Engineer: The target is a PadR family transcriptional regulator from Deinococcus: MNPLKSGTIDLVLLSALRDRPRYGLEILDHINERSGGLFDMKEGSLYPALHRLVKAGWVDSEWQPSQKGGAARKVYHLTDSGLG

The starting design is a 93-residue minibinder: MDEDRAFTPRERRLLREIRRLLLRLIRRDFGPAVAALAEKLFRGIEELPTEEAFKHLRIVYLAFGPRVSPEVNRRLRRLIEKLRREIERRKRR

Computed backbone of the complex, before any changes:
Amino acid sequence: MNPLKSGTIDLVLLSALRDRPRYGLEILDHINERSGGLFDMKEGSLYPALHRLVKAGWVDSEWQPSQKGGAARKVYHLTDSGLG
Amino acid sequence: MDEDRAFTPRERRLLREIRRLLLRLIRRDFGPAVAALAEKLFRGIEELPTEEAFKHLRIVYLAFGPRVSPEVNRRLRRLIEKLRREIERRKRR
């Protein structure tokens, strides 16, 4: 995979979290809707990218109860370093 | 095929202007660490085959474009379209 594609994914994920915290699949839906399908992101690209951003200290996550009563889900948000 | 060529000097000038505008927005809306990521990305984009580079550029623009004033957004759109036309003009040769 092109390493510049991973950098583009990282930047796009940061933009998707700028306005509010989101669950992983909400991030995916937001990005695909906003790009009109140009940025065809799949789950296989999403979670490794989120992991990179957490490792970089720009994104953090916390477990929250699912609205549908299922298992807790991770909500992702920008850290102070990600917001500046 | 010609779509894999490096950018011409004219195309690089357009790329630099687009980069300058996007980096200004990113620095305004995010911290210096994210701006450094974006700067590294743009340097890498300039070294890609032109079609792939242009795709990455459009993706970044769509991610950040709605956050700019209508005037800056129109300028970015115009620059991106001008770059597209330059790339397409030489592909027909």

How does it sit?

Analyst: All structures and outcomes here are computed, not measured. The binder's second helix lies against target L4, L11, L14 and W58, and its third against target T8, V12, L38 and F39. Binder F30, in a loop, rests on target L14 and R18. This is our first parent, the design to beat.

Engineer: Would swapping the parent for the H56Q variant improve our hit?

Analyst: No, it's predicted to be a lateral change, so the parent stays. Glutamine keeps this third-helix position's hydrogen bond to target T8 but loses histidine's contact with target K5.

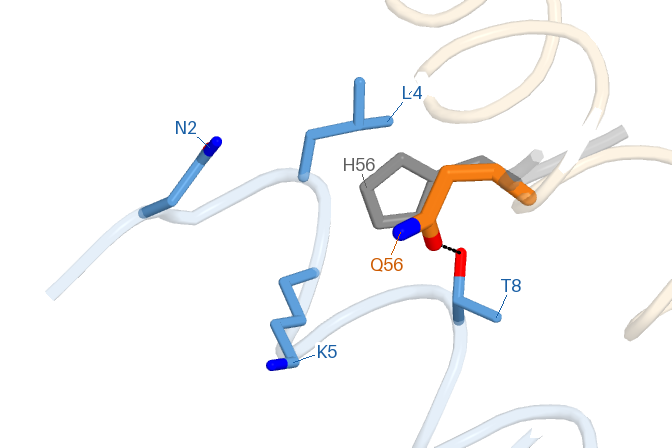
H56Q near target L4, K5 and T8, with the old side chain gray, the new one orange and target residues blue. Only one of the repeated predictions is pictured each time, with dashes for its possible hydrogen bonds; the text counts only contacts that most of the models share.

Engineer: Could F30K with H56Q cost the binder some grip?

Analyst: Yes, the predicted grip loosens drastically, leaving no reliable pose. Since H56Q alone is neutral, suspicion falls on F30K, which replaces a ring against target L14 with a positive charge near target R18.

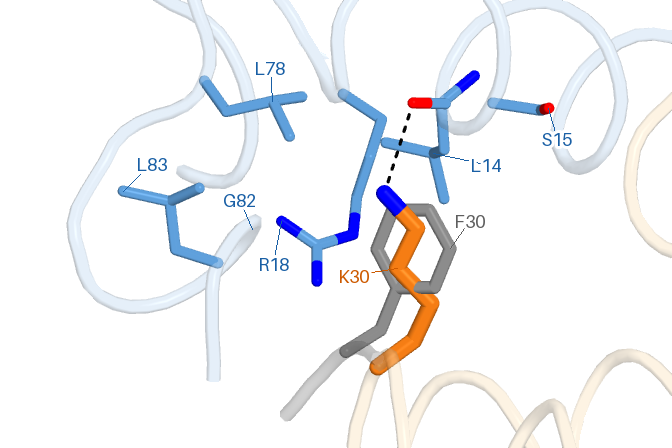
F30K near target L14, R18 and L78.

Engineer: What is your best estimate for F64M with I80V?

Analyst: Binding is preserved, by this estimate, and neither is kept. In the third helix, F64 lies against target L11 and S15, whereas methionine only grazes S15. Binder position 80, in the fourth helix, makes no lasting target contact either way.

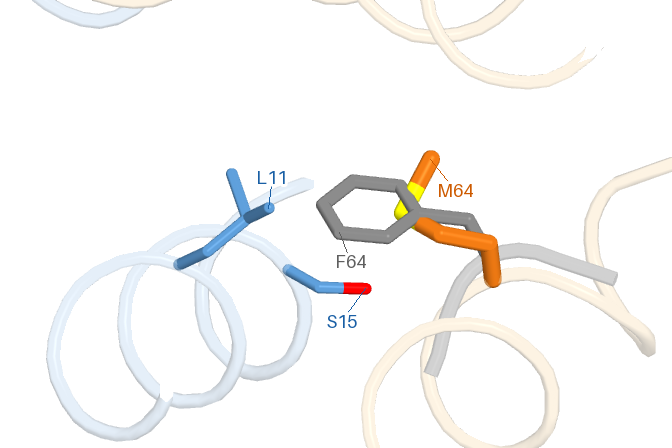
F64M near target L11 and S15.

Engineer: Should I expect I59E with R67K to boost binding?

Analyst: No, expect a decline. In the third helix, glutamate keeps isoleucine's contacts with target T8 and F39 but loses L38, and a charge probably suits that greasy patch poorly. K67 hydrogen-bonds to the target S15 backbone, but trades repulsion from target R18 for repulsion from R34. Either mutation could be responsible.

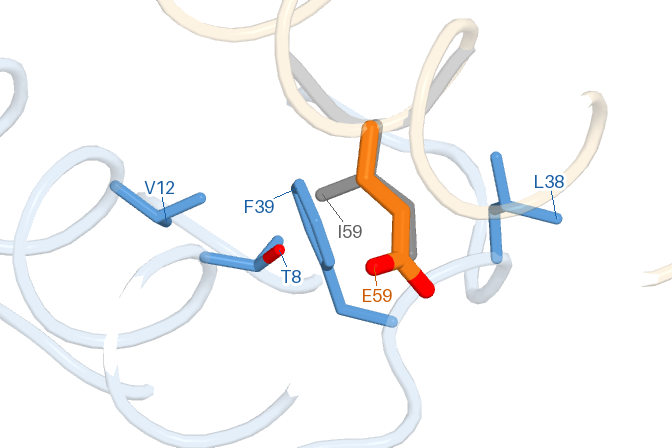
I59E near target T8, V12, L38 and F39.

Engineer: How would binding shift with F30L, I59F and A63L?

Analyst: It would probably weaken sharply, with no dependable placement. Binder position 30 loses its ring, while larger side chains at 59 and 63 may crowd target F39 and V12. These effects can't be separated.

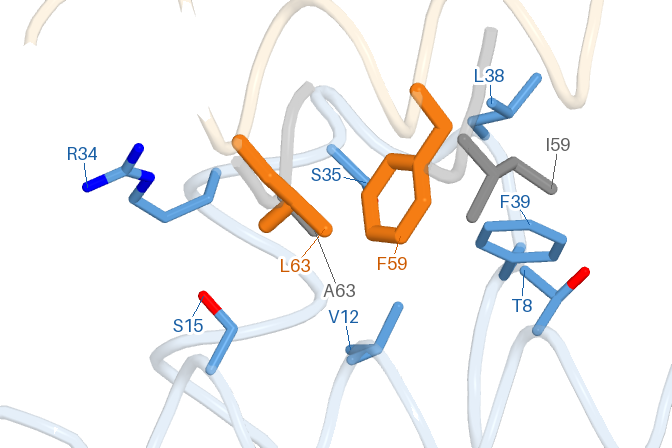
I59F and A63L near target T8, V12, L38 and F39.

Engineer: Would trading the parent for L37R with F64M improve our hit?

Analyst: Yes, a predicted improvement, and this becomes the parent. In the second helix, L37 touches target L11 and W58. Arginine keeps W58 and reaches target D10 to form a salt bridge. M64 only brushes target S15 and R34 and was part of a neutral pair earlier, so arginine is the likelier contributor.

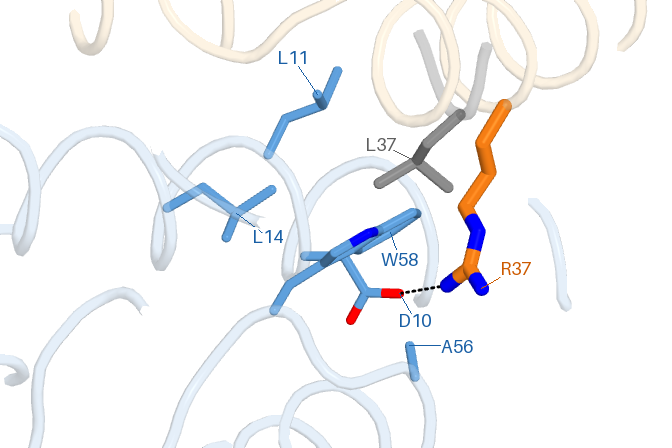
L37R near target D10, L11 and W58.

Engineer: Could L48S cost some grip?

Analyst: No, the modelled grip tightens, and S48 is carried forward. The loop leucine has no stable target contact in this parent, and serine just skims target L4. Binder I45 and E52 now also meet L4, so a smaller, polar residue may let this region settle closer.

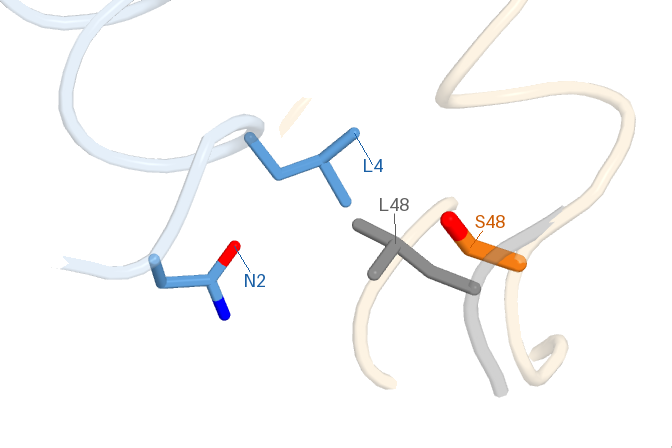
L48S near target N2 and L4.

Engineer: Do you estimate that F30Y, A33K and V60P together strengthen, weaken or preserve binding?

Analyst: They weaken it greatly, by this estimate, and the pose becomes uncertain. Tyrosine adds a hydroxyl where F30 meets target L14, R18 and L78, and lysine adds bulk and charge beside target W58. Proline may disrupt the third helix where V60 touches target L11. Any of these could be the cause.

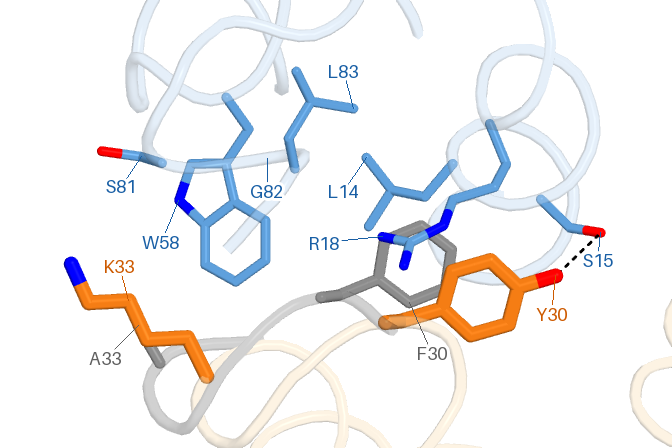
F30Y and A33K near target L14, R18 and W58.

Engineer: Should I expect a boost from A33G, K55Y and L62K?

Analyst: Yes, a boost is likely, and all three enter the parent. In the third helix, Y55 keeps lysine's contact with target L38 and adds a hydrogen bond to its backbone. K62 reaches target L38 as well as leucine's partner, S35. G33, like alanine, hardly meets target W58, but nearby binder G31 gains a backbone hydrogen bond with target G82. The credit belongs to the set.

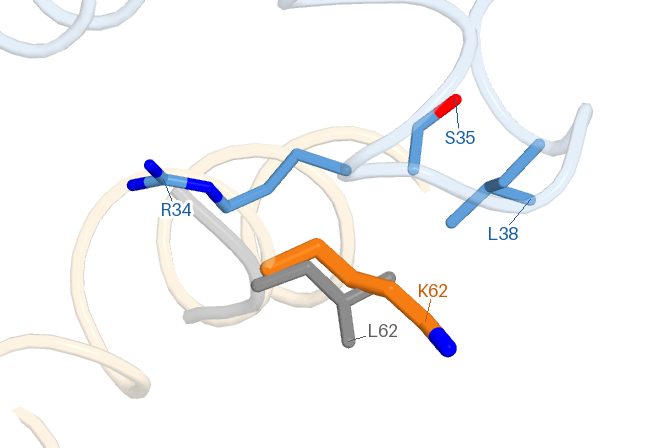
L62K near target R34, S35 and L38.

Engineer: How would binding shift with D29E and R58K?

Analyst: It would likely weaken, so the parent stands. E29, ending the first helix, keeps the backbone hydrogen bond to target R18 and adds a salt bridge. But third-helix K58 only grazes target L38, which arginine lies against, and binder G31 loses its bond to target G82. Those losses may outweigh the new charge pair.

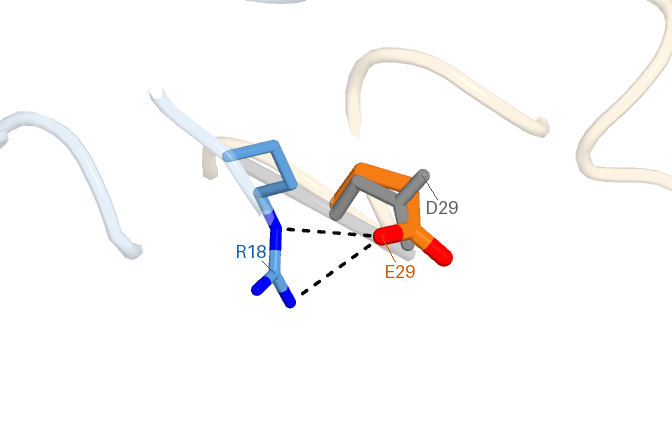
D29E near target R18.

Engineer: Would switching to H56F with R58E improve our hit?

Analyst: No, a severe predicted setback, with no trustworthy pose. Phenylalanine cannot make histidine's hydrogen bond to target T8, and glutamate puts a shorter, acidic side chain beside target L38. Neither is isolated here.

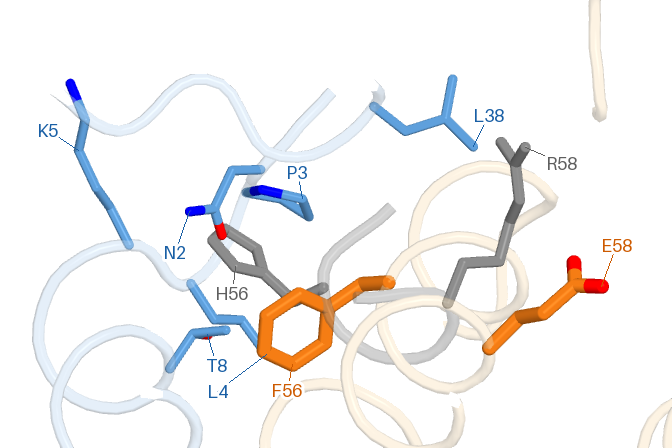
H56F and R58E near target L4, K5, T8 and L38.

Engineer: Could H56Q alone cost this parent some grip?

Analyst: Yes, the computed grip loosens. Glutamine keeps the bond to target T8 and adds others to the backbone of target P3 and K5. However, its packing against T8 is gone, and binder F30 loses target L14 and L78, which suggests the binder shifts. A mutation that is neutral in one parent can be costly in another.

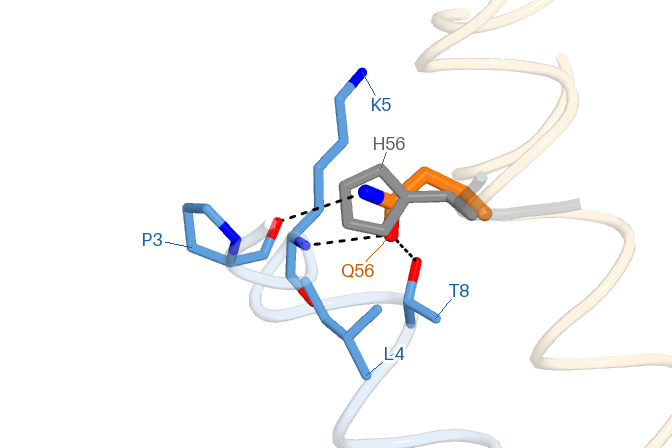
H56Q near target P3, L4, K5 and T8.

Engineer: What is your estimate for G44E, H56Q and R58K together?

Analyst: They preserve binding, by this estimate, and the parent stays. In the second helix, G44 skims target L4, whereas glutamate lies against target K5. Q56 bonds as before, and K58 keeps target L38. The companions seem to offset H56Q, though which one does so is unclear.

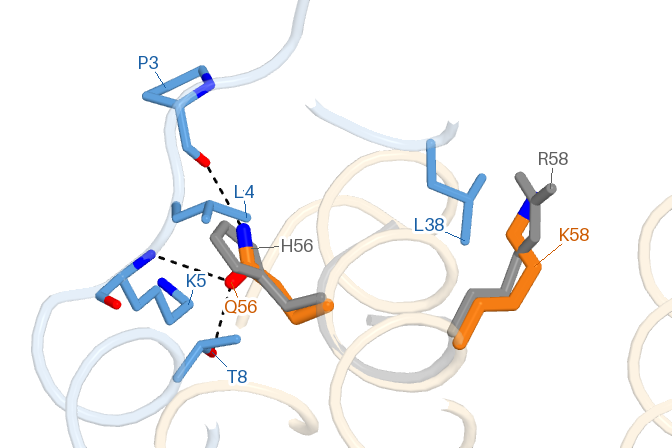
H56Q and R58K near target K5, T8 and L38.

Engineer: Should I expect V34T with L41P to boost binding?

Analyst: No, expect a steep decline. Both sit in the second helix. Polar threonine only brushes target L14 and W58, where valine nestles. Proline keeps target G7 but loses leucine's contacts with L4 and L11, and may bend the helix. Binder F30 also slips off target L14 and L78.

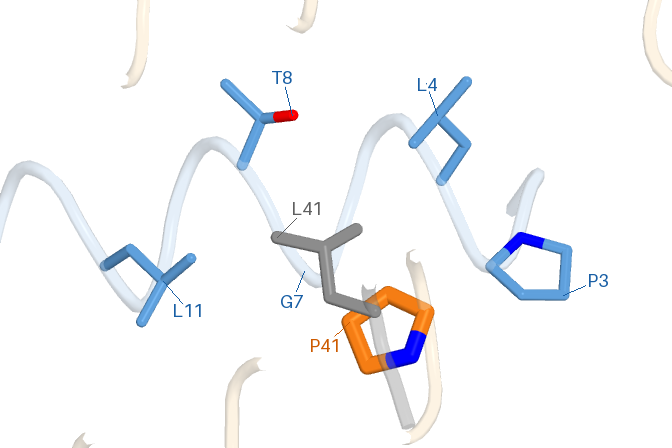
L41P near target L4, G7 and L11.

Engineer: How would binding shift with A63G and M64Q?

Analyst: It would probably not shift, and neither is adopted. G63 only grazes target V12 and loses alanine's backbone hydrogen bond to target S15. Q64 gives up methionine's contact with target L11. The contacts don't explain why this costs so little.

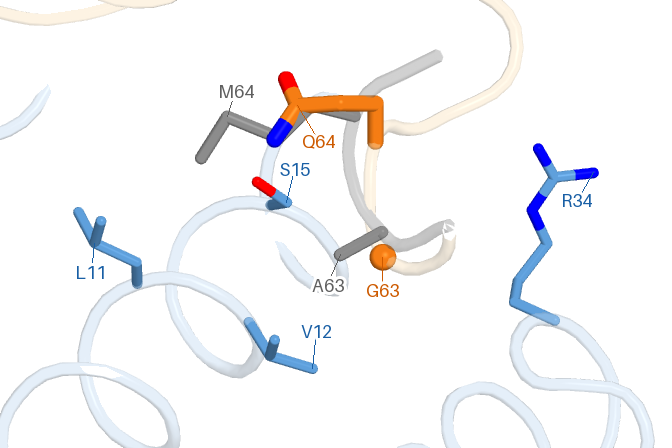
A63G and M64Q near target L11, V12, S15 and R34.

Engineer: Would the E17Q variant improve our hit?

Analyst: No, a lateral change in the prediction, so the parent stays. Neither side chain at this first-helix position holds a target contact, which may be why removing the charge matters little.

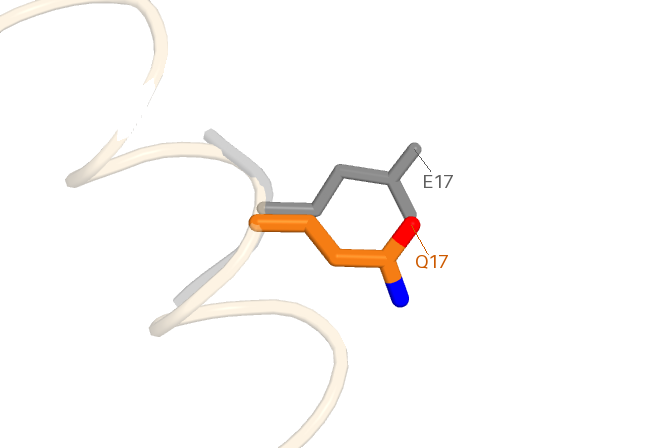
E17Q, with no target residue close enough to draw.

Engineer: Could D29Y cost some grip?

Analyst: Yes, the predicted grip loosens. Tyrosine keeps both the backbone hydrogen bond and the packing with target R18, so the contacts offer no explanation. Losing a negative charge near that arginine might matter, though glutamate, paired with R58K, also fared worse.

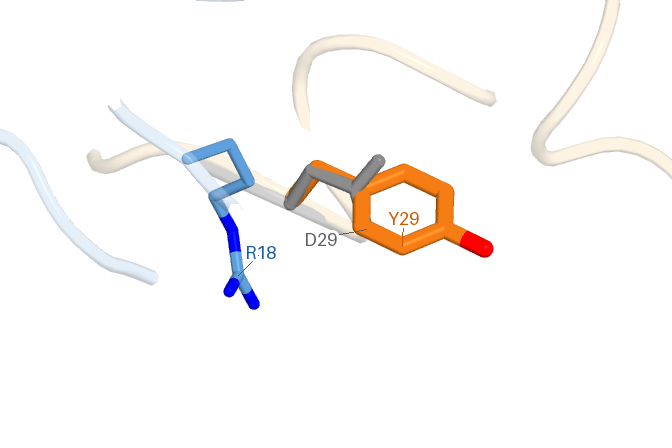
D29Y near target R18.

Engineer: Which design is best overall?

Analyst: The one carrying A33G, L37R, L48S, K55Y, L62K and F64M, which is predicted to bind far better than the start: MDEDRAFTPRERRLLREIRRLLLRLIRRDFGPGVAARAEKLFRGIEESPTEEAFYHLRIVYKAMGPRVSPEVNRRLRRLIEKLRREIERRKRR

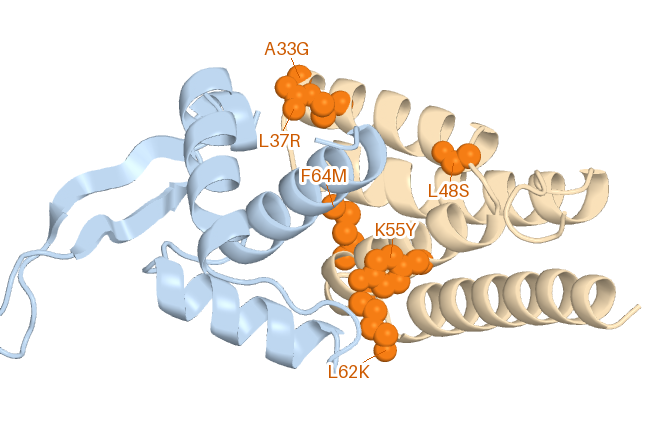
The final complex, with the target pale blue, the binder pale orange and side chains that differ from the start as orange spheres.

Engineer: What does this target want from a binder?

Analyst: The predictions favor a hydrophobic core: binder F30 and V34 on target L14, L41 and V60 on target L11, and I59 on target L38 and F39. Around it, they favor polar side chains with partners: R37 pairing with target D10, H56 bonding to target T8, and Y55 to the target L38 backbone. They also prefer aspartate at binder 29, small serine at 48, and long side chains at 58 and 62 against target L38. Binder 17 and 64 look tolerant.

They argue against replacing F30, putting charge at binder 59, adding bulk at 59 and 63, removing hydrogen bonding at 56, or placing proline in the contact helices, though these warnings come from combined mutations. An added hydrogen bond or salt bridge does not ensure a predicted gain when packing is lost elsewhere.